The starting design was a 92-residue minibinder that laid two helices against a non-specific lipid-transfer protein from rosids.

Target sequence: MTCMHLLLFIIAEKLKDLSASRVHAMSCSEAVTTLMPCVPFVVGSDPRPTASCCLGVKTVNDQATTKEDRRALCECLKKAGPALGAKPEKAKQLPGLCGIKVPVPIDPNIDCNKIDL

Starting binder: NNNQKEDDDRKYAALLILKKEFEKLKAKIEKAYKKEGKDKEGKAAVKELGGVKYEFQVRILQAEPEKREAVLEEGIKELKKAAKILIAQAKN

All structures and binding outcomes here are computational estimates, not measurements.

On binder helix 1, Tyr12, Leu15, Leu16 and Lys19 lined the target's Lys79 to Gly85 stretch. Asp9 formed a salt bridge with target Lys79, and Lys11 hydrogen-bonded to target Ser29. On helix 2, Tyr54, Val58 and Leu61 gathered around target Met36, Gln57 bonded to the backbone of target Leu84, and Lys47 paired with target Asp46.

The first binder mutant, Leu16Ala, was predicted to bind more weakly than the start. Leucine had rested against target Ala83, and trimming it probably removed useful nonpolar contact, though the mutant could not be placed reliably.

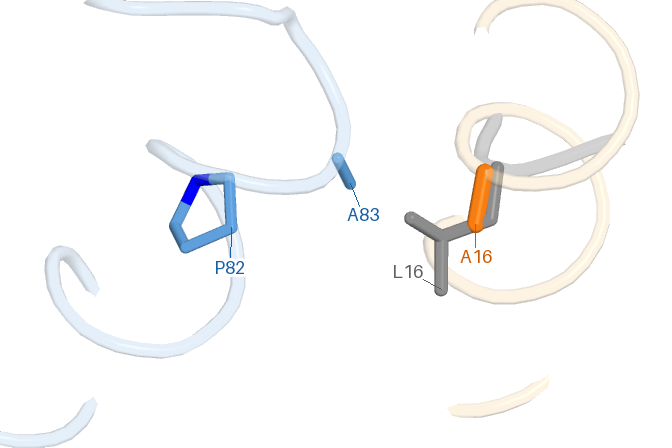
Leu16Ala beside target Pro82 and Ala83, with the old side chain gray, the new one orange and target residues blue. Dashes in these pictures mark polar contacts in a single prediction; the text follows the consensus of the predictions, so the two can differ.

Gln57Tyr brought a large predicted loss. Glutamine had both packed against target Leu84 and bonded to its backbone. No dependable pose emerged for tyrosine, whose bulky ring may be unable to reproduce that geometry.

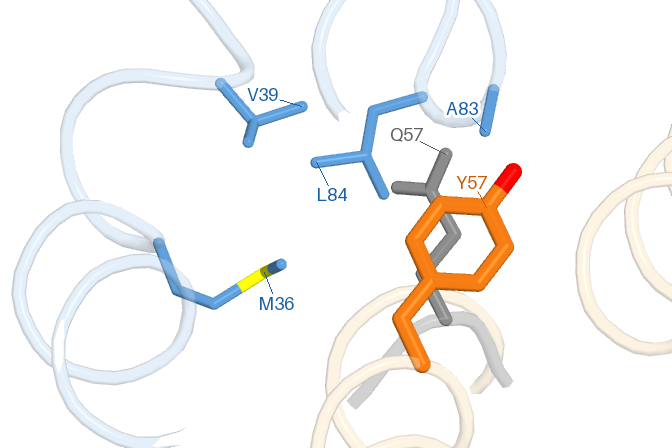
Gln57Tyr with target Met36, Val39, Ala83 and Leu84.

Val58Arg was predicted to strengthen binding, and this mutant became the current lead. Valine had packed against target Met36, whereas arginine only grazed it, so the contacts do not explain the gain.

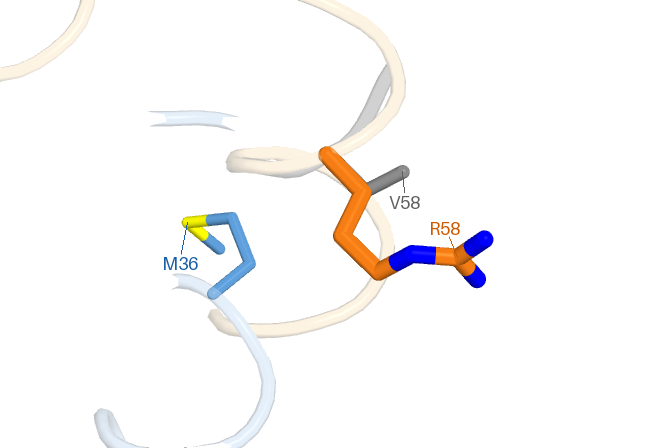
Val58Arg beside target Met36.

With Lys53Thr and Arg58Lys together, predicted binding was much weaker than for the current lead. On helix 2, Lys53 had lightly touched target Val43 and Leu84, as Arg58 had target Met36. The mutant's placement was uncertain, and neither mutation can be blamed alone.

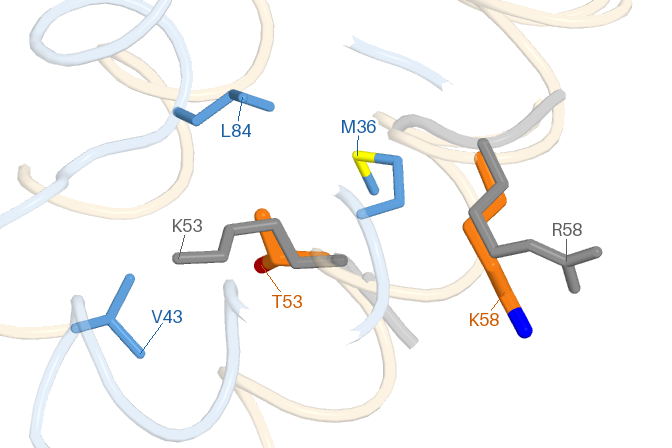
Lys53Thr and Arg58Lys with target Met36, Val43 and Leu84.

Pairing Leu16Ala with Leu61Phe gave a predicted loss. Position 16 skimmed target Ala83 before and after. Phe61 kept leucine's contacts with target Val32 and Met36 and added Ser29, but binder Tyr12 lost its packing against target Cys28. Since Leu16Ala had already been unfavorable alone, the ring's own effect remained unclear.

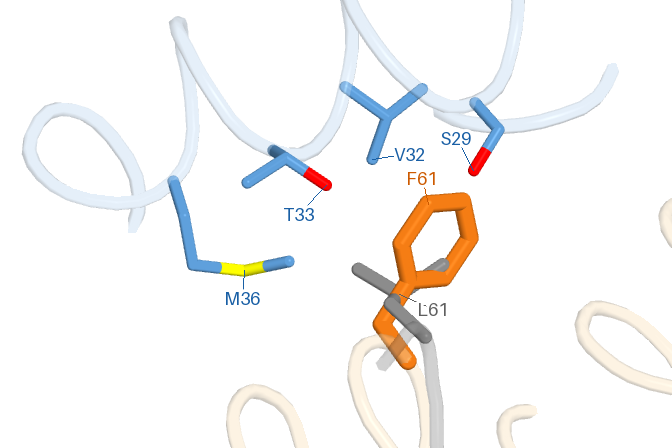
Leu61Phe with target Ser29, Val32, Thr33 and Met36.

Lys47Arg was predicted to weaken binding. Arginine preserved the salt bridge to target Asp46 and added hydrogen bonds to target Ser45, including its backbone, while binder Tyr12 gained contact with target Ala83. These additions leave the loss unexplained: a better-connected side chain need not make a better design.

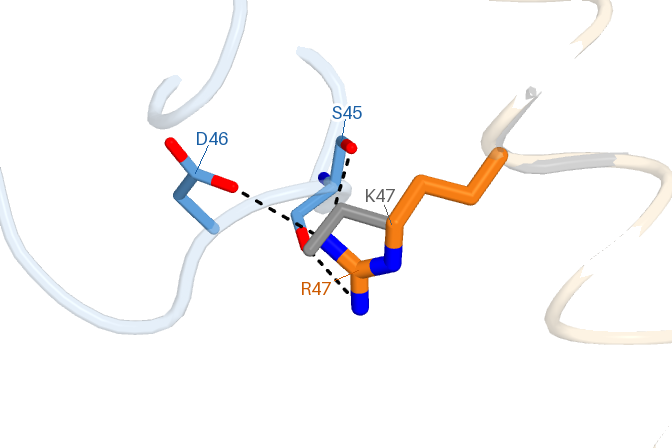
Lys47Arg beside target Ser45 and Asp46.

Combining Lys11Gly and Lys53Leu produced a large predicted loss, with no trustworthy pose. Lys11 had hydrogen-bonded to target Ser29, and Lys53 had brushed target Val43 and Leu84. Glycine removes the bonding side chain and tends to loosen helices, while leucine removes a charge; either could have contributed.

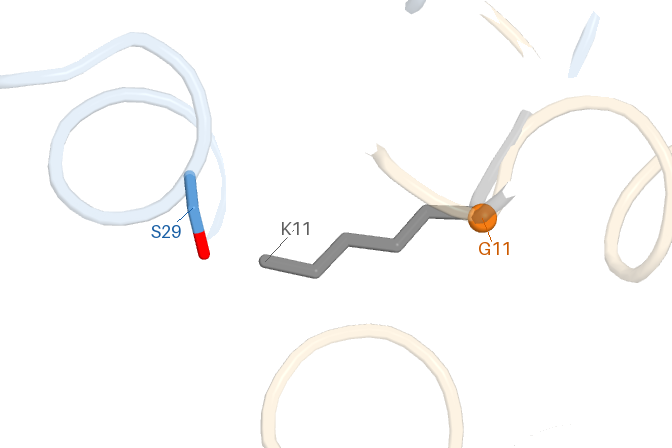
Lys11Gly beside target Ser29.

The mutant carrying Leu16Phe and Tyr54Phe was predicted to bind much more weakly. Leu16 had made only glancing contact with target Ala83, while Tyr54 had lain across target Met36, Val39 and Pro40 and hydrogen-bonded to the Met36 backbone. The pair added bulk on one helix and removed a hydroxyl on the other. No reliable complex emerged, and the two effects could not be separated.

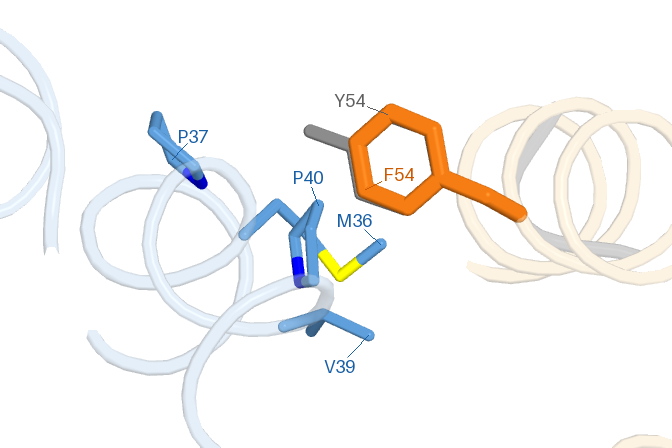
Tyr54Phe with target Met36, Pro37, Val39 and Pro40.

For Asp8Tyr, on helix 1, predicted binding was far weaker. Aspartate had sat just within reach of target Cys28 and Ser29. A large ring may fit poorly at this edge, although the modelled complex was too uncertain to show it.

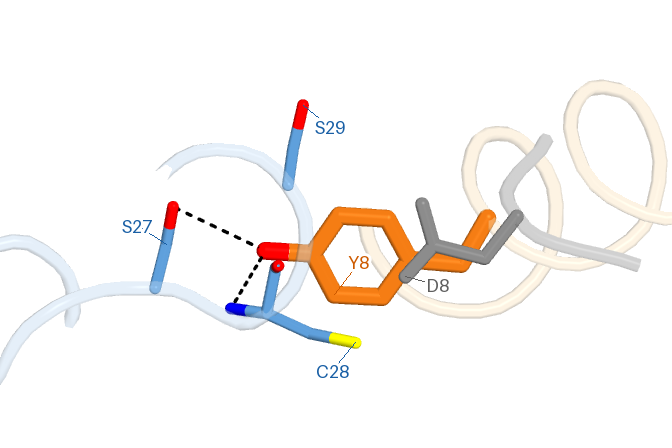
Asp8Tyr with target Ser27, Cys28 and Ser29.

Lys11Gln with Leu61Val left predicted binding about the same, and neither was kept. Glutamine stayed near target Ser29 but lost lysine's hydrogen bond. Valine retained the contact with target Val32 and exchanged Met36 for Thr33. At least in this combination, neither the bond nor the longer leucine appeared essential.

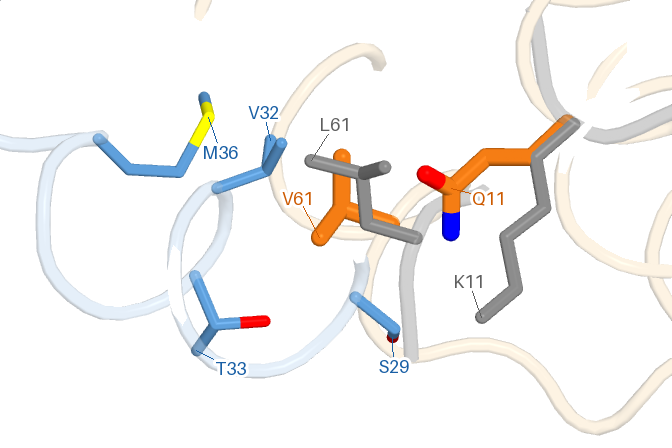
Lys11Gln and Leu61Val with target Ser29, Val32, Thr33 and Met36.

Leu15Pro was predicted to weaken binding sharply and left the binder without a convincing placement. Leucine had covered target Ala83 and Leu84. Proline has less reach and lacks the backbone NH that a helix relies on, so it probably disturbed both the packing and helix 1.

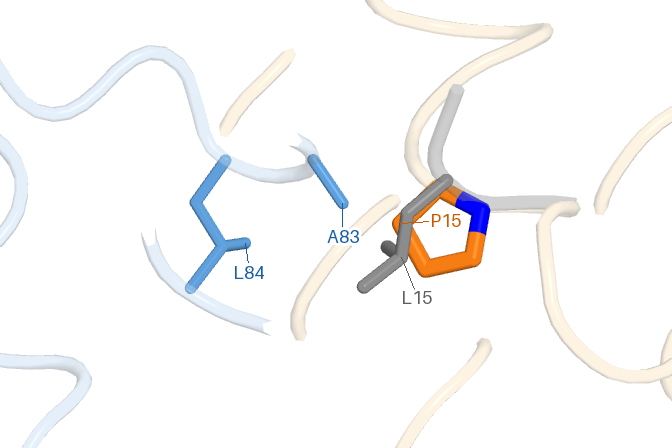
Leu15Pro, laid onto the current lead's pose, beside target Ala83 and Leu84.

Lys19Leu led to a large predicted loss. Lysine had rested on target Gly85, in a loop, and where leucine would sit could not be established. Glycine offers mainly backbone, so a branched, nonpolar side chain may suit this spot less well than one with a polar tip.

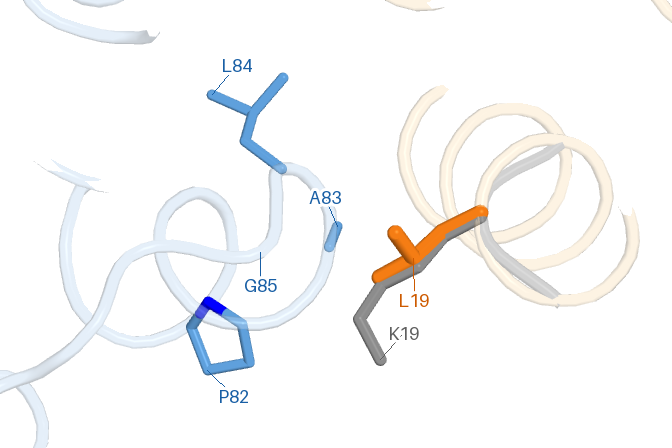
Lys19Leu, laid onto the current lead's pose, with target Pro82, Ala83, Leu84 and Gly85.

Tyr12Phe brought a large predicted gain and joined Arg58 in the current lead. The ring kept its contacts with target Cys28, Lys79 and Ala80 and also reached Val32. The two side chains differ only by a hydroxyl, which suggests that this polar group had been costly to bury against a largely nonpolar patch.

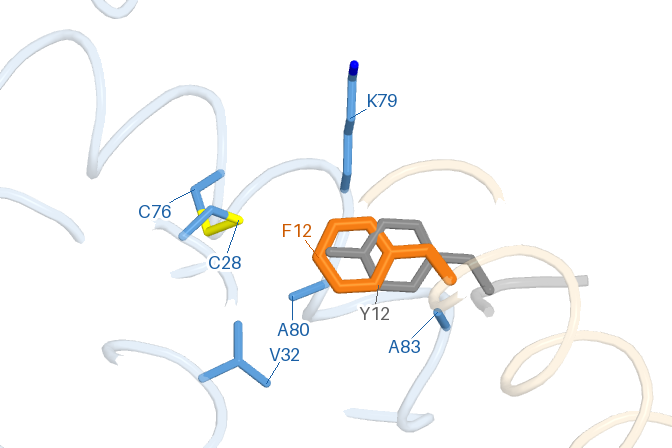
Tyr12Phe with target Cys28, Val32, Cys76, Lys79, Ala80 and Ala83.

With Leu16Tyr, predicted binding was essentially unchanged. Leucine had skimmed target Pro82 and Ala83; tyrosine settled more fully against Ala83, and binder Lys19 gained a hydrogen bond to the backbone of target Pro82. There seemed to be room for a ring here, but the added contacts brought no clear benefit, and the current lead kept leucine.

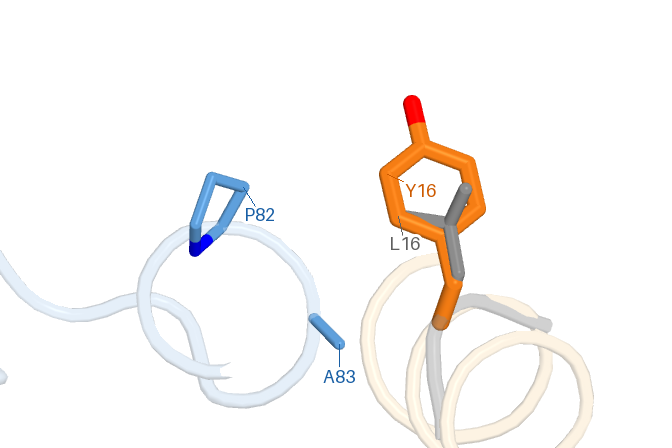
Leu16Tyr beside target Pro82 and Ala83.

Ala44Glu and Arg58Phe together made little difference to predicted binding and were not carried forward. Position 44, on helix 2, had no consistent contact with the target as either residue. Phe58 pressed against target Met36, which arginine had only grazed. As with the original valine, closer packing at this position showed no advantage.

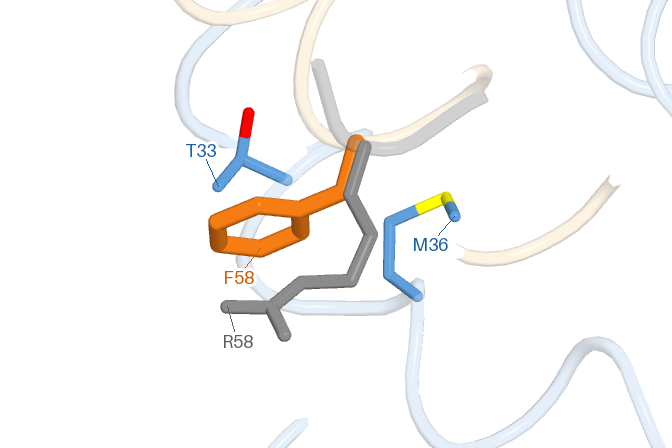
Arg58Phe beside target Thr33 and Met36.

Phe12Ile combined with Lys19Asn was predicted to strengthen binding, and both entered the current lead. Isoleucine kept the packing against target Lys79 but gave up Cys28, Val32 and Ala80. Asparagine replaced lysine's contact on target Gly85 with light touches along Pro82 to Gly85. Further along helix 1, binder Gln4 now met target Ser27, and binder Asp8 hydrogen-bonded to target Ser29 and the Cys28 backbone. The smaller side chains may have let the start of the helix settle closer, but neither mutation can take the credit alone.

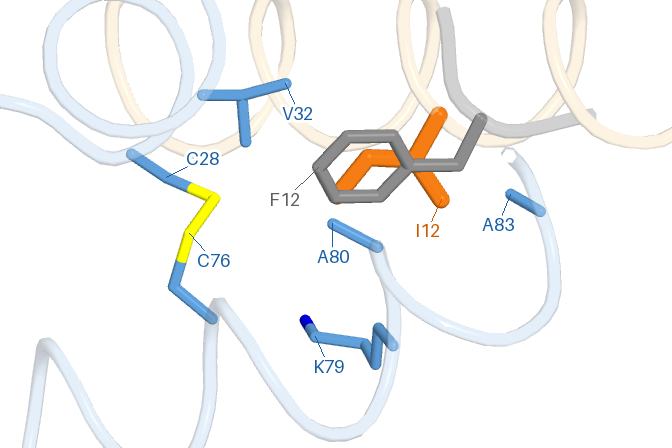
Phe12Ile with target Cys28, Val32, Cys76, Lys79, Ala80 and Ala83.

For Tyr54Phe with Arg58Gly, predicted binding stayed roughly level, so the current lead was retained. Phe54 lost the hydrogen bond to the backbone of target Met36 but still covered Met36, Val39 and Pro40. Glycine, like arginine, made only marginal contact with target Met36. The ring at position 54 therefore seemed to matter more than its hydroxyl. The earlier loss with Leu16Phe and Tyr54Phe may have come from Phe16, from the pairing, or from the different lead in which it was tested.

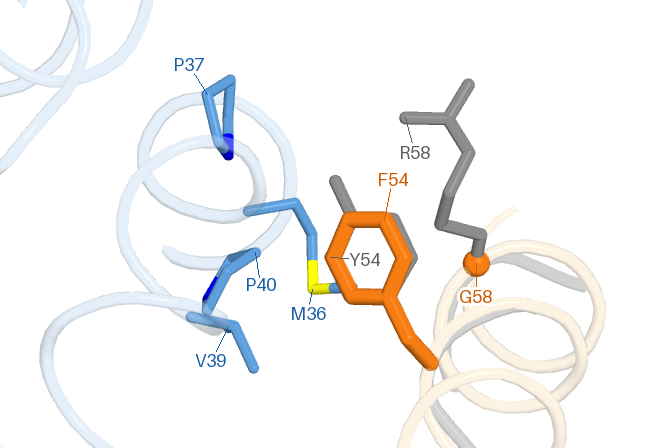
Tyr54Phe and Arg58Gly with target Met36, Pro37, Val39 and Pro40.

The best design in the series differed from the start by Tyr12Ile, Lys19Asn and Val58Arg. Its predicted binding was far stronger than the starting design's, and its interface was modelled with confidence.

Final binder: NNNQKEDDDRKIAALLILNKEFEKLKAKIEKAYKKEGKDKEGKAAVKELGGVKYEFQRRILQAEPEKREAVLEEGIKELKKAAKILIAQAKN

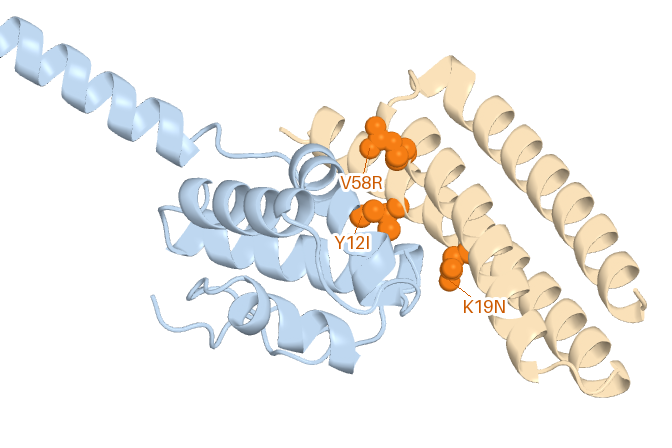
The final complex, with the target pale blue, the binder pale orange and the side chains that differ from the start as orange spheres.

For this target, the predictions favor a nonpolar center shared between two binder helices. On helix 1, that means a hydrophobic side chain without a hydroxyl at position 12, either phenylalanine or, alongside Asn19, isoleucine. It also means leucine at 15 against target Ala83 and Leu84, and leucine or tyrosine at 16. On helix 2, they favor an aromatic ring at 54 over target Met36, Val39 and Pro40, and an aliphatic residue at 61 beside target Val32. Position 58 did better with arginine than valine, but appeared not to need close packing.

Around that center, the predictions favor polar binder residues: Asp8 and Lys11 near target Ser29, Asp9 opposite target Lys79, Lys47 opposite target Asp46, Lys53 and Gln57 at the backbone of target Leu84, and asparagine or lysine at 19. Of these, Asp9 was never varied, and Lys11 and Lys53 changed only in double mutants. The predictions argue against tyrosine at 8 or 57, proline at 15, alanine at 16, leucine at 19 and arginine at 47, and against assuming that an extra contact will improve a design.